Fitting a nanobody to a RelE/ParE family toxin

How do you grip a surface where acidic side chains sit among greasy ones? Carboxylates are costly to pull out of water unless they receive a countercharge or a hydrogen bond, while nonpolar groups call for a close fit in shape. That is the problem at this site on a type II toxin-antitoxin system RelE/ParE family toxin from Gammaproteobacteria. Every structure and binding effect here is computed, and would need confirming by experiment.

The target: MTLLYTFHPLADAKQDEIWHYTYQQWGMQQADKYIDGLHAILQTVAENMKHPKVRSLPPEVTTGVFFVHYGKHYVFFRRAAEHLPEHIQVLTILHDNMDIPARVKEDLDALEQDWGDNFIHE

The starting binder, a 118-residue nanobody: ELQLVESGGGLVQAGGSLTVSCAASYFRLRHRNMGWSRQAPGKERELVAYIRYGGLTYYEDTVKGRFTISRDNAKNTLYLQMNSLKPEDTAMYYCARSLGPPSEFFYWGQGTQVTVSG

Here is the predicted structure of the unmutated complex.
């Protein structure tokens, strides 16, 4: 079975943070279970972008970014490279208790600056 | 702090066997795509074996059938069992964590040397 999702380094780091927080609060079994579920929903979404839980961010925030709510987190992703349209890249993961509109904009702006800096940063 | 620490390398005669290990800290191996790469002197680093979240494995053609990647989730340790070793297997072996695909390793260990004498 082919892996259909990947993580931007930002989201990769957030996954570690989520495991550690969950572990500190509820122990290893709960933390492992939570992350197992994250991978299950990511594989499901990567296999079918028409899944009922998949939502798009409003165009005024950005285009081409989708999200799902999983557990206590919003998981933001985009389609990966255009030659693999069923593959997704996870961009960031934000906890429900955050100011989601503000924080998603901050994270997405930082991701665009990273690549734009490589091309337009002179 | 995230660390990948390889061990178990050494000198072995051709036809022999050796197991190298990688102890991971800060994260659970069971949740990650992991791999072993190797670099021989004067050559580019190459993927040897890869184990995906969920347990599926992939091997480079020249090691398939001889090498086995596995992990012990209780010990949070990744293994590469190498059988029927050849002098061509001489290299520094690196444990790595992938962002997803086998070609996108992001975190690396310091390596362990395997030397196969003919």
């Amino acid at each position: 079975m082919t892996l259909l999702y990947t993580f931007h380094p930002l989201a990769d780091a957030k996954q570690d943070e989520i495991w550690h927080y969950t572990y500190q609060q509820w122990g290893m079994q709960q933390a492992d279970k939570y992350i197992d579920g994250l991978h299950a929903i990511l594989q499901t979404v990567a296999e079918n972008m028409k899944h009922p839980k998949v939502r798009s961010l409003p165009p005024e925030v950005t285009t081409g970014v989708f999200f799902v709510h999983y557990g206590k987190h919003y998981v933001f992703f985009r389609r990966a490279a255009e030659h693999l349209p069923e593959h997704i890249q996870v961009l960031t993961i934000l906890h429900d208790n955050m100011d989601i509109p503000a924080r998603v904009k901050e994270d997405l702006d930082a991701l665009e600056q990273d690549w734009g800096d490589n091309f337009i940063h002179e | 702090e995230l660390q990948l620490v390889e061990s178990g390398g050494g000198l072995v005669q051709a036809g022999g066997s050796l197991t190298v290990s990688c102890a991971a800290s800060y994260f659970r191996l069971r949740h990650r795509n992991m791999g072993w790469s190797r670099q021989a002197p004067g050559k580019e680093r190459e993927l040897v074996a890869y184990i995906r979240y969920g347990g599926l494995t992939y091997y480079e053609d020249t090691v398939k059938g001889r090498f086995t990647i596995s992990r012990d989730n209780a010990k949070n340790t990744l293994y590469l069992q190498m059988n029927s070793l050849k002098p061509e297997d001489t290299a520094m072996y690196y444990c790595a964590r992938s962002l997803g695909p086998p070609s996108e390793f992001f975190y690396w260990g310091q390596g362990t040397q395997v030397t196969v004498s003919g």

Numbering runs sequentially along each chain, with no antibody scheme. At the start, the binder's CDR1 loop lies against target helices bearing Asp12, Asp16, Asp32 and Asp36. CDR2 meets the target's N-terminus and His39, while CDR3 reaches the stretch from Thr6 to Asp16. Each design is made from, and compared with, the best so far, called the parent.

Design 1. Q: In which direction does Phe106 to Gln shift affinity? A: Neither; predicted affinity is about the same, so the parent stays. This CDR3 residue rests against target Pro9 whether it offers an aromatic ring or a polar amide, suggesting that this contact has no particular need for a ring.

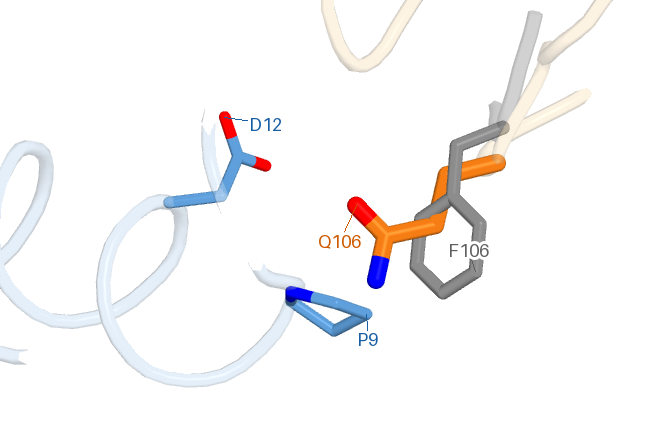
Phe106 to Gln beside target Pro9 and Asp12, with the old side chain gray, the new one orange and target residues blue. Only one of the repeated predictions is pictured each time, with dashes for its possible hydrogen bonds; a bond that most other predictions lack is treated as absent in the text.

Design 2. Q: Is Pro101 to Ser likely to gain or lose affinity? A: Likely to gain a great deal, and this becomes the parent. Either CDR3 residue only grazes the target, but the pose shifts. Binder Phe106 now reaches Trp115 and Asn118 in the target's C-terminal tail, and binder Trp108 meets its Phe119, while binder Arg52 and Leu99 let go of target Leu3 and Thr6, respectively. Removing proline's backbone constraint may let the loop settle differently.

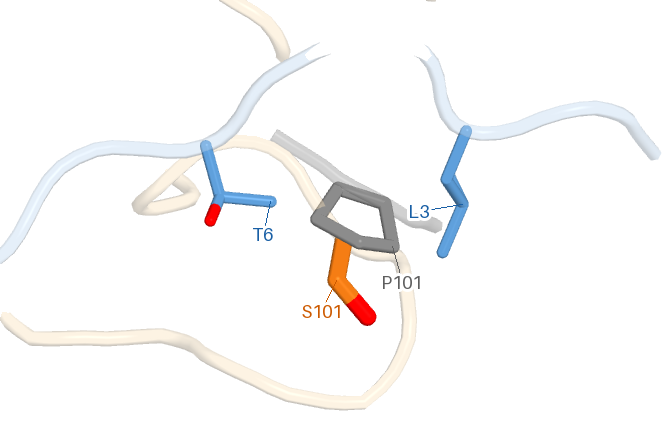
Pro101 to Ser near target Leu3 and Thr6.

Design 3. Q: Does Arg32 to Asn improve or worsen binding? A: It is predicted to worsen it greatly. In the parent, this CDR1 arginine forms salt bridges with target Asp12 and Asp16, and hydrogen bonds with Gln15 and the Asp12 backbone. The variant cannot be placed reliably on the target. Asparagine probably lacks both the charge and the reach this patch needs.

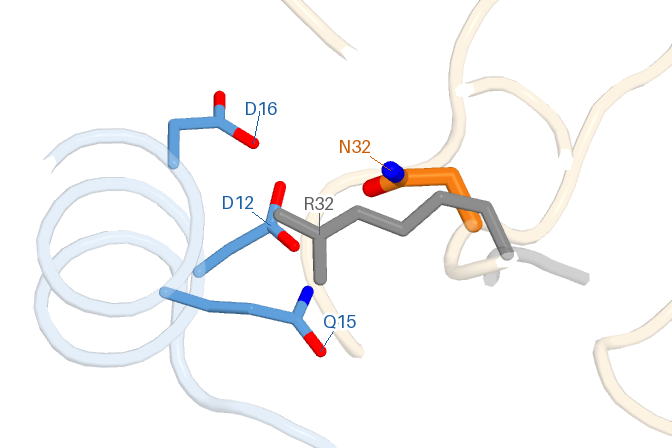
Arg32 to Asn with target Asp12, Gln15 and Asp16.

Design 4. Q: Does Arg28 to Val reduce binding? A: Yes, predicted binding falls sharply. Arg28 in CDR1 lies against target Trp19 and pairs with target Asp32. No trustworthy pose emerges with valine, whose short, neutral side chain cannot form a salt bridge and probably covers less of the tryptophan.

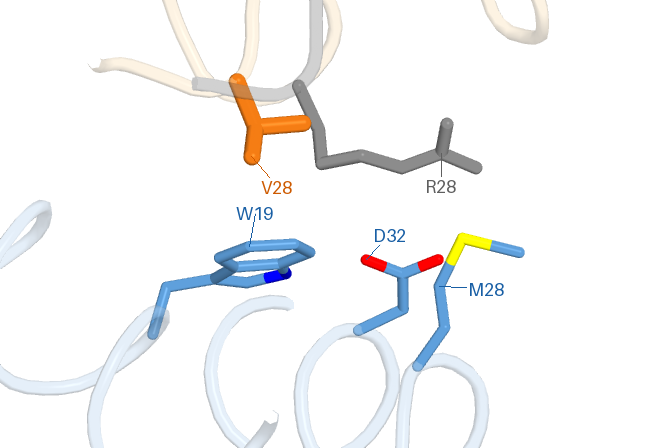
Arg28 to Val with target Trp19, Met28 and Asp32.

Design 5. Q: How does Tyr53 to Ile rate as a swap? A: Beneficial, most likely, and it is carried forward. This CDR2 position keeps touching target His39 but gives up a hydrogen bond to Asp36. Binder Phe106 also leaves target Trp115, and binder Trp108 leaves target Phe119. A compact aliphatic group may fit more comfortably here, but the contacts alone do not explain the gain.

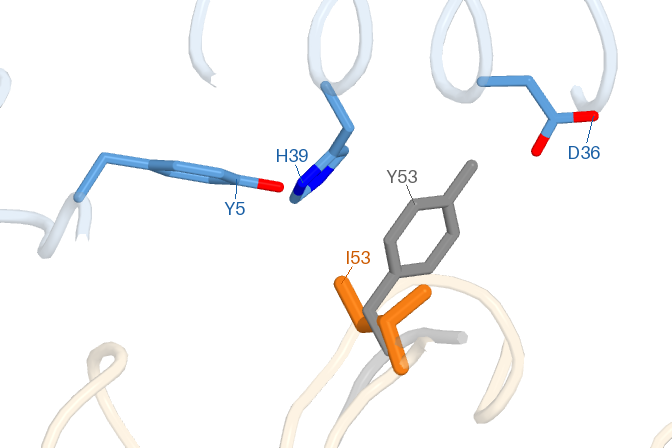
Tyr53 to Ile among target Tyr5, Asp36 and His39.

Design 6. Q: Do Leu99 to Thr, Glu104 to Ser and Phe106 to Gln together strengthen or weaken binding? A: They are predicted to weaken it severely. All three CDR3 residues touch target Phe119 in the parent, and none of their replacements does. Thr99 keeps its backbone hydrogen bond to target Phe7, but Ser104 and Gln106 find no lasting partner and the pose shifts. The blame cannot be divided from this design alone.

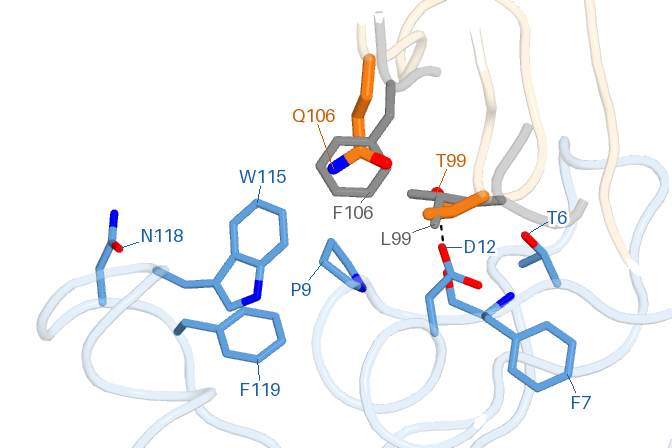
Leu99 to Thr and Phe106 to Gln, with target residues including Phe7, Pro9 and Phe119.

Design 7. Q: Which way does affinity move with Ile53 to Val, Phe106 to Met and Tyr107 to Thr? A: Downward; it likely drops a long way. The smaller Val53 loses target His39, and Met106 keeps only target Phe119. In CDR3, Thr107 retains backbone bonding to target Asn118 but lacks tyrosine's contact with Ile120 and hydrogen bond to Glu122. Thinner packing across both loops is a plausible cause.

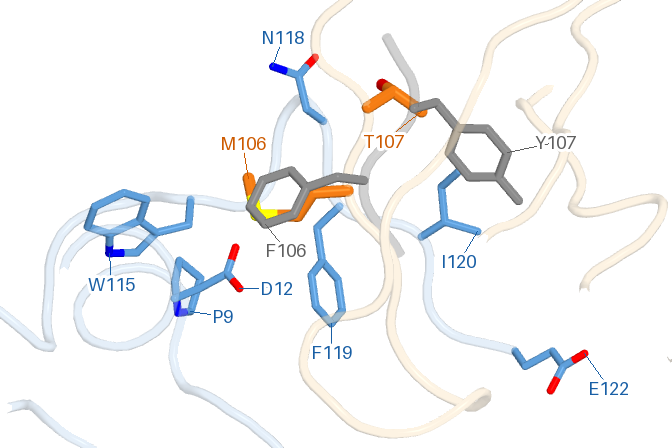
Phe106 to Met and Tyr107 to Thr, with target residues including Pro9, Asn118, Phe119, Ile120 and Glu122.

Design 8. Q: Is a design with Ser103 to Thr, Glu104 to Asp and Phe105 to Arg likely to gain or lose affinity? A: Likely to lose heavily. In the parent, this CDR3 stretch runs along the target's tail, bonding backbone to backbone with Glu122 and Ile120 and leaning on Phe119 and His121. Those contacts vanish as the pose shifts, and Arg105 meets target Pro9 instead. Side-chain swaps can apparently unsettle even backbone pairing.

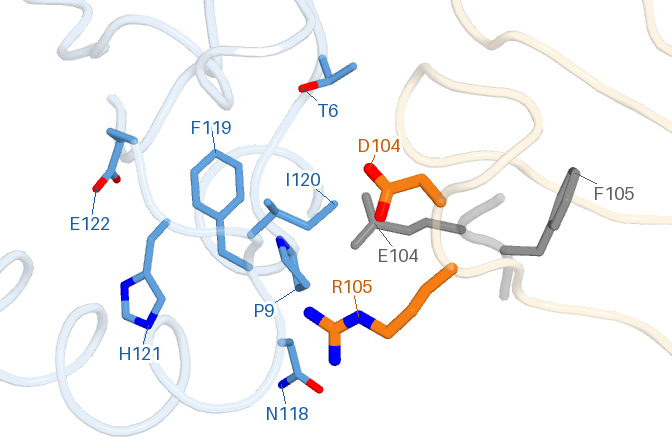
Phe105 to Arg and Glu104 to Asp, with target residues including Pro9 and Asn118 through Glu122.

Design 9. Q: Does Leu99 to Thr alone improve or worsen binding? A: Modelled binding is far worse. Leucine nestles among target Phe7, Pro9, Asp12 and Phe119. The shorter, more polar threonine loses both phenylalanines and, this time, the backbone hydrogen bond to Phe7. This swap could by itself account for design 6, though that does not clear the other two.

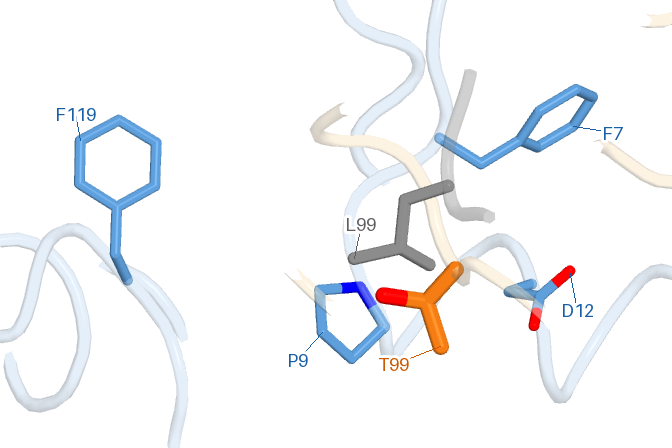
Leu99 to Thr among target Phe7, Pro9, Asp12 and Phe119.

Design 10. Q: Does Leu99 to Ile reduce binding? A: Yes, the predicted loss is large. Isoleucine only skims the site and loses the backbone bond to target Phe7. The pose shifts, and a new salt bridge from binder Arg52 to target Glu86 does not compensate. Greasiness alone seems insufficient: isoleucine, like threonine, branches right beside the backbone, which may spoil the fit.

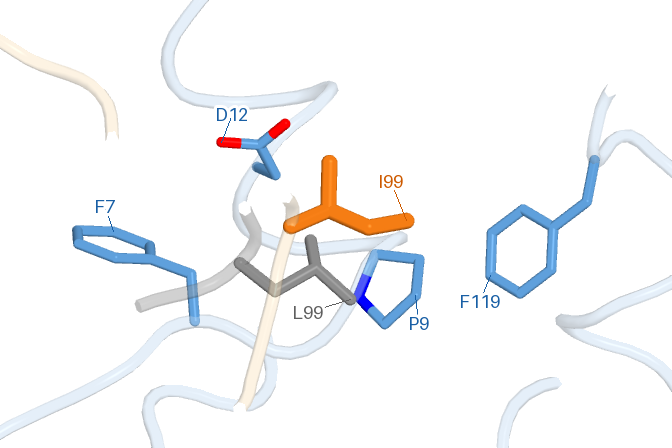
Leu99 to Ile among target Phe7, Pro9, Asp12 and Phe119.

Design 11. Q: How do His31 to Tyr, Arg32 to Tyr and Phe106 to Val rate together? A: Very harmful, most likely. In the parent, CDR1's His31 sits against target Ile35 and hydrogen-bonds to target Asp36 and the Asp32 backbone. Bulky, neutral tyrosines may disrupt both that network and Arg32's, while valine shrinks a CDR3 contact surface. With no dependable pose, the contribution of each swap is unknown.

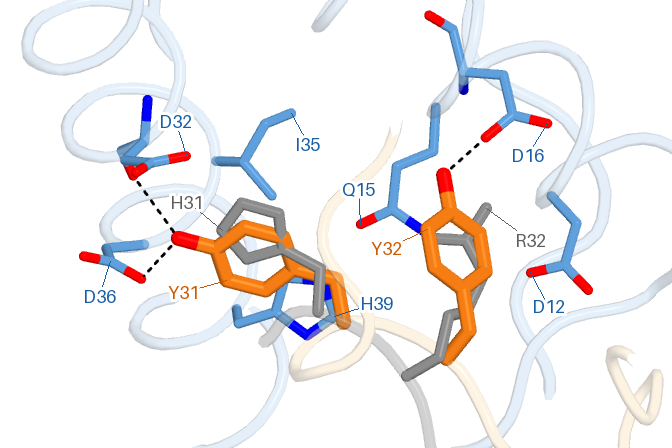
His31 to Tyr and Arg32 to Tyr, with target residues including Asp12, Asp16, Asp32 and Asp36.

Design 12. Q: Does Phe27 to Arg strengthen or weaken binding? A: It is predicted to weaken it greatly. This CDR1 phenylalanine hardly meets target Asp16, whereas arginine forms a salt bridge there and touches target Trp19, but in a different binding pose. Phe27 may support the loop's shape, a role that an extra charge pair would not replace.

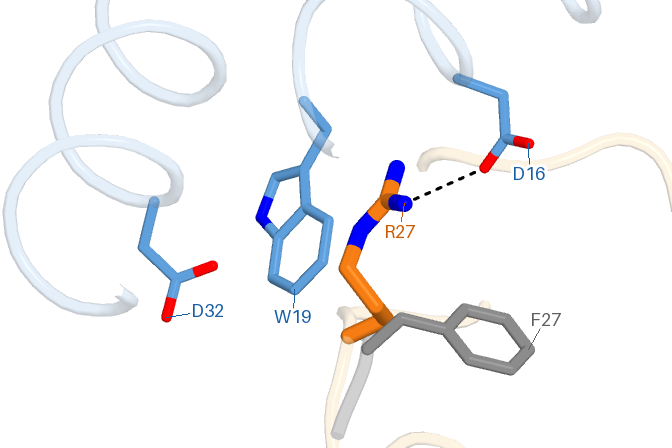
Phe27 to Arg with target Asp16, Trp19 and Asp32, the old binder overlaid on the new pose.

Design 13. Q: In which direction does Glu104 to Gly shift affinity? A: Downward; a steep drop is expected. Glycine loses glutamate's contacts with target Phe119 and His121. Binder Ile53 and Leu99 also stop nestling against target His39 and Phe7, respectively. Both the missing side chain and a floppier CDR3 could contribute.

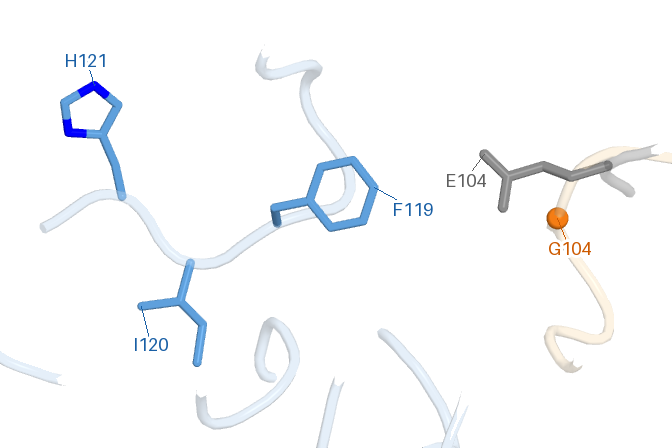
Glu104 to Gly beside target Phe119, Ile120 and His121.

Design 14. Q: Is Ser101 to Thr likely to gain or lose affinity? A: Likely to lose it. Both residues merely brush target Thr6, so contacts offer no explanation. Serine outranks both proline and threonine here, perhaps because it restricts the loop least.

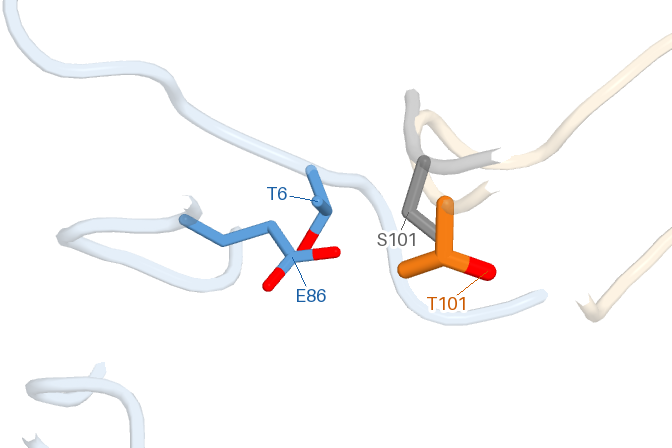
Ser101 to Thr near target Thr6 and Glu86.

Design 15. Q: Does Arg32 to Lys improve or worsen binding? A: Computed binding is much worse. Lysine keeps the salt bridges to target Asp12 and Asp16 but loses the hydrogen bonds to Gln15 and the Asp12 backbone. The pose shifts, and binder Leu99 loses its backbone bond to target Phe7. Beyond charge, this site seems to need arginine's flat guanidinium group, which donates hydrogen bonds in several directions.

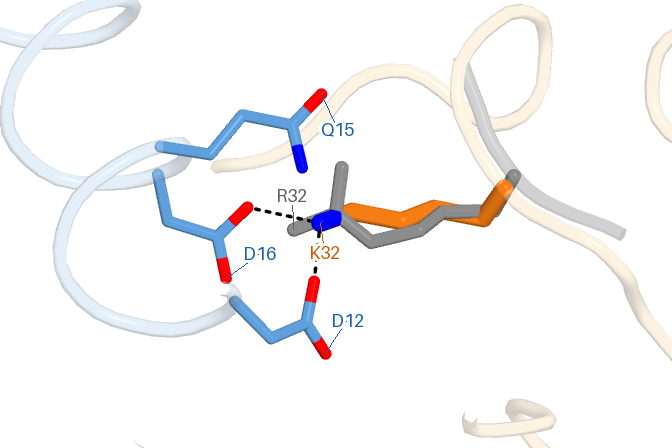
Arg32 to Lys with target Asp12, Gln15 and Asp16.

Design 16. Q: Do Arg52 to Tyr, Gly54 to Asn and Phe106 to Gln reduce binding? A: No, predicted binding increases, and all three enter the parent. In CDR2, Tyr52 lies against target Thr2 and Leu3, where arginine had little purchase, and Asn54 adds a hydrogen bond to the target's Met1 backbone. As the pose shifts, binder Ile53 gains target Leu3 and binder Leu56 gains target Met1, while Gln106 keeps only target Pro9. A closer fit to the N-terminus may explain the gain, though no single swap can claim it.

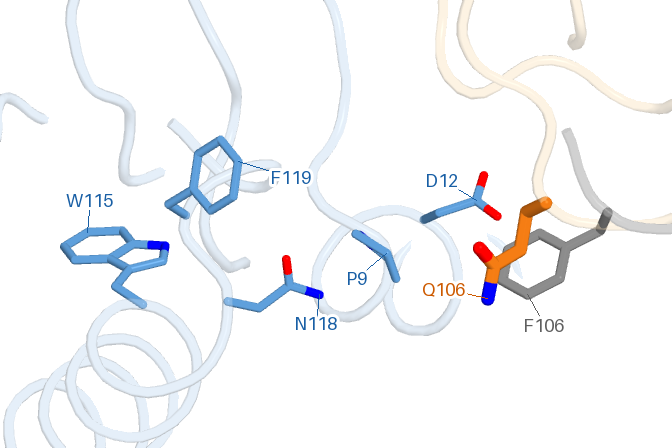
Phe106 to Gln with target Pro9, Asp12, Trp115, Asn118 and Phe119.

Design 17. Q: How do Tyr26 to Phe, Tyr52 to Trp and Asn54 to Phe rate together? A: Harmful, most likely. Phe26 in CDR1 keeps target His20 but loses Asp16. Trp52 keeps target Leu3 but loses Thr2, and Phe54 gives up the hydrogen bond to target Met1. Together, these greasier side chains seem to surrender useful contacts for little return.

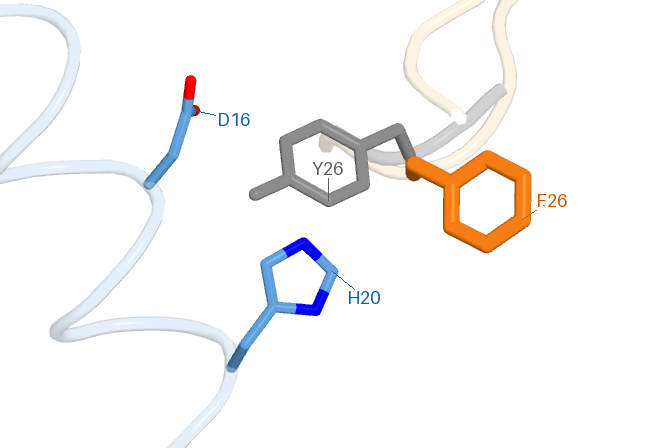
Tyr26 to Phe beside target Asp16 and His20.

Design 18. Q: Does Ile53 to Tyr strengthen or weaken binding in this parent? A: It is predicted to weaken it. Both residues touch target Leu3 and His39, and binder Arg30 even gains a salt bridge to target Asp32. The contacts leave the loss unexplained, but it agrees with the preference for isoleucine in design 5.

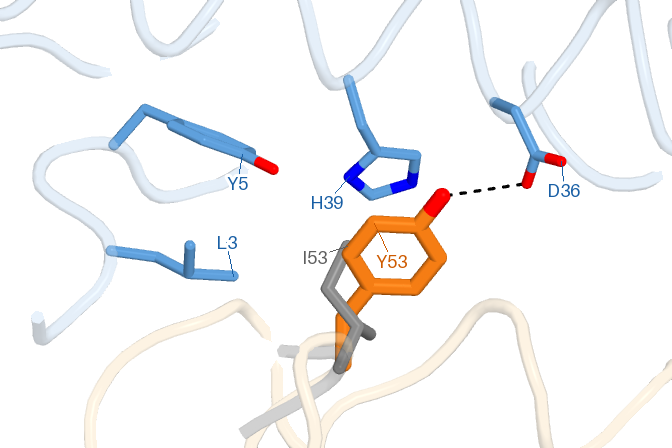
Ile53 to Tyr among target Leu3, Tyr5, Asp36 and His39.

Design 19. Q: Which way does Tyr26 to Arg move affinity? A: Neither way; affinity likely holds, and the parent stays. Tyrosine rests against target Asp16 and His20, with its backbone bonded to His20, while arginine makes no persistent contact. Those interactions apparently contribute little overall.

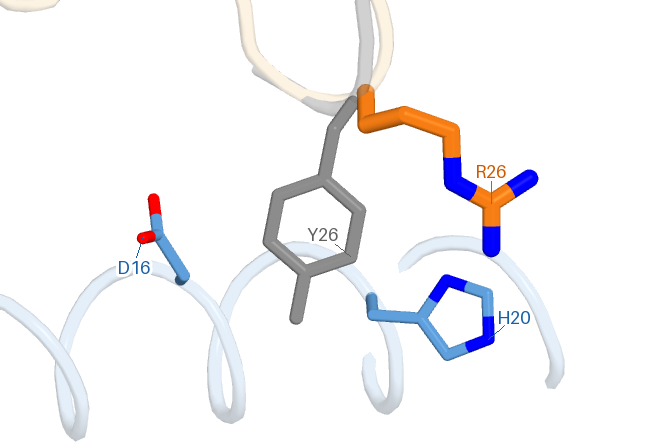
Tyr26 to Arg beside target Asp16 and His20.

Design 16 is the best of the series, with a confidently modelled interface and far better predicted binding than the start. It carries Arg52 to Tyr, Tyr53 to Ile, Gly54 to Asn, Pro101 to Ser and Phe106 to Gln.

Its sequence: ELQLVESGGGLVQAGGSLTVSCAASYFRLRHRNMGWSRQAPGKERELVAYIYINGLTYYEDTVKGRFTISRDNAKNTLYLQMNSLKPEDTAMYYCARSLGSPSEFQYWGQGTQVTVSG

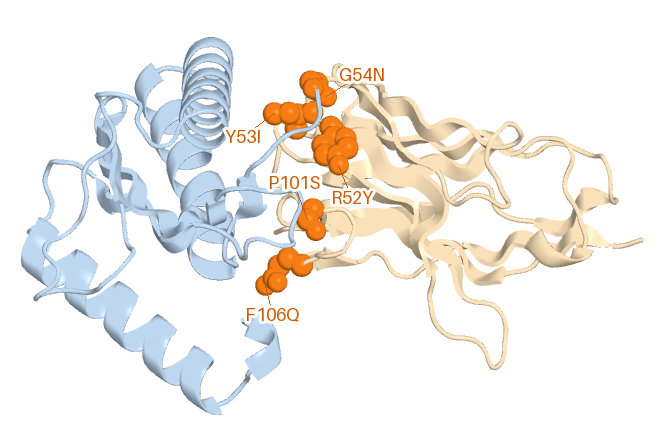
The final complex, with the target pale blue, the binder pale orange and side chains that differ from the start as orange spheres.

So what does this target want? Along its acidic helices, the predictions favor arginine at binder position 28, against target Trp19 and Asp32, and at position 32, against target Asp12, Gln15 and Asp16. Binder Arg30, His31 and Arg97 complete this polar network, though none is tested alone. Near the target's N-terminus and His39, they favor isoleucine at binder position 53, flanked by Tyr52 and Asn54, whose support comes only from combined swaps.

In CDR3, the predictions favor Leu99 against target Phe7 and Pro9, and a small, unconstraining serine at 101. Binder Glu104 also looks worth keeping, although its tail contacts are not part of the final modelled interface. There is some latitude at positions 26 and 106, which accept arginine and glutamine, respectively. The swaps to avoid are those that branch beside the backbone at 99 or 101, put glycine at 104, trade Phe27 for arginine, or give up Arg28 or Arg32. Even lysine at 32 and isoleucine at 99, conservative as they look, are predicted to cost a great deal.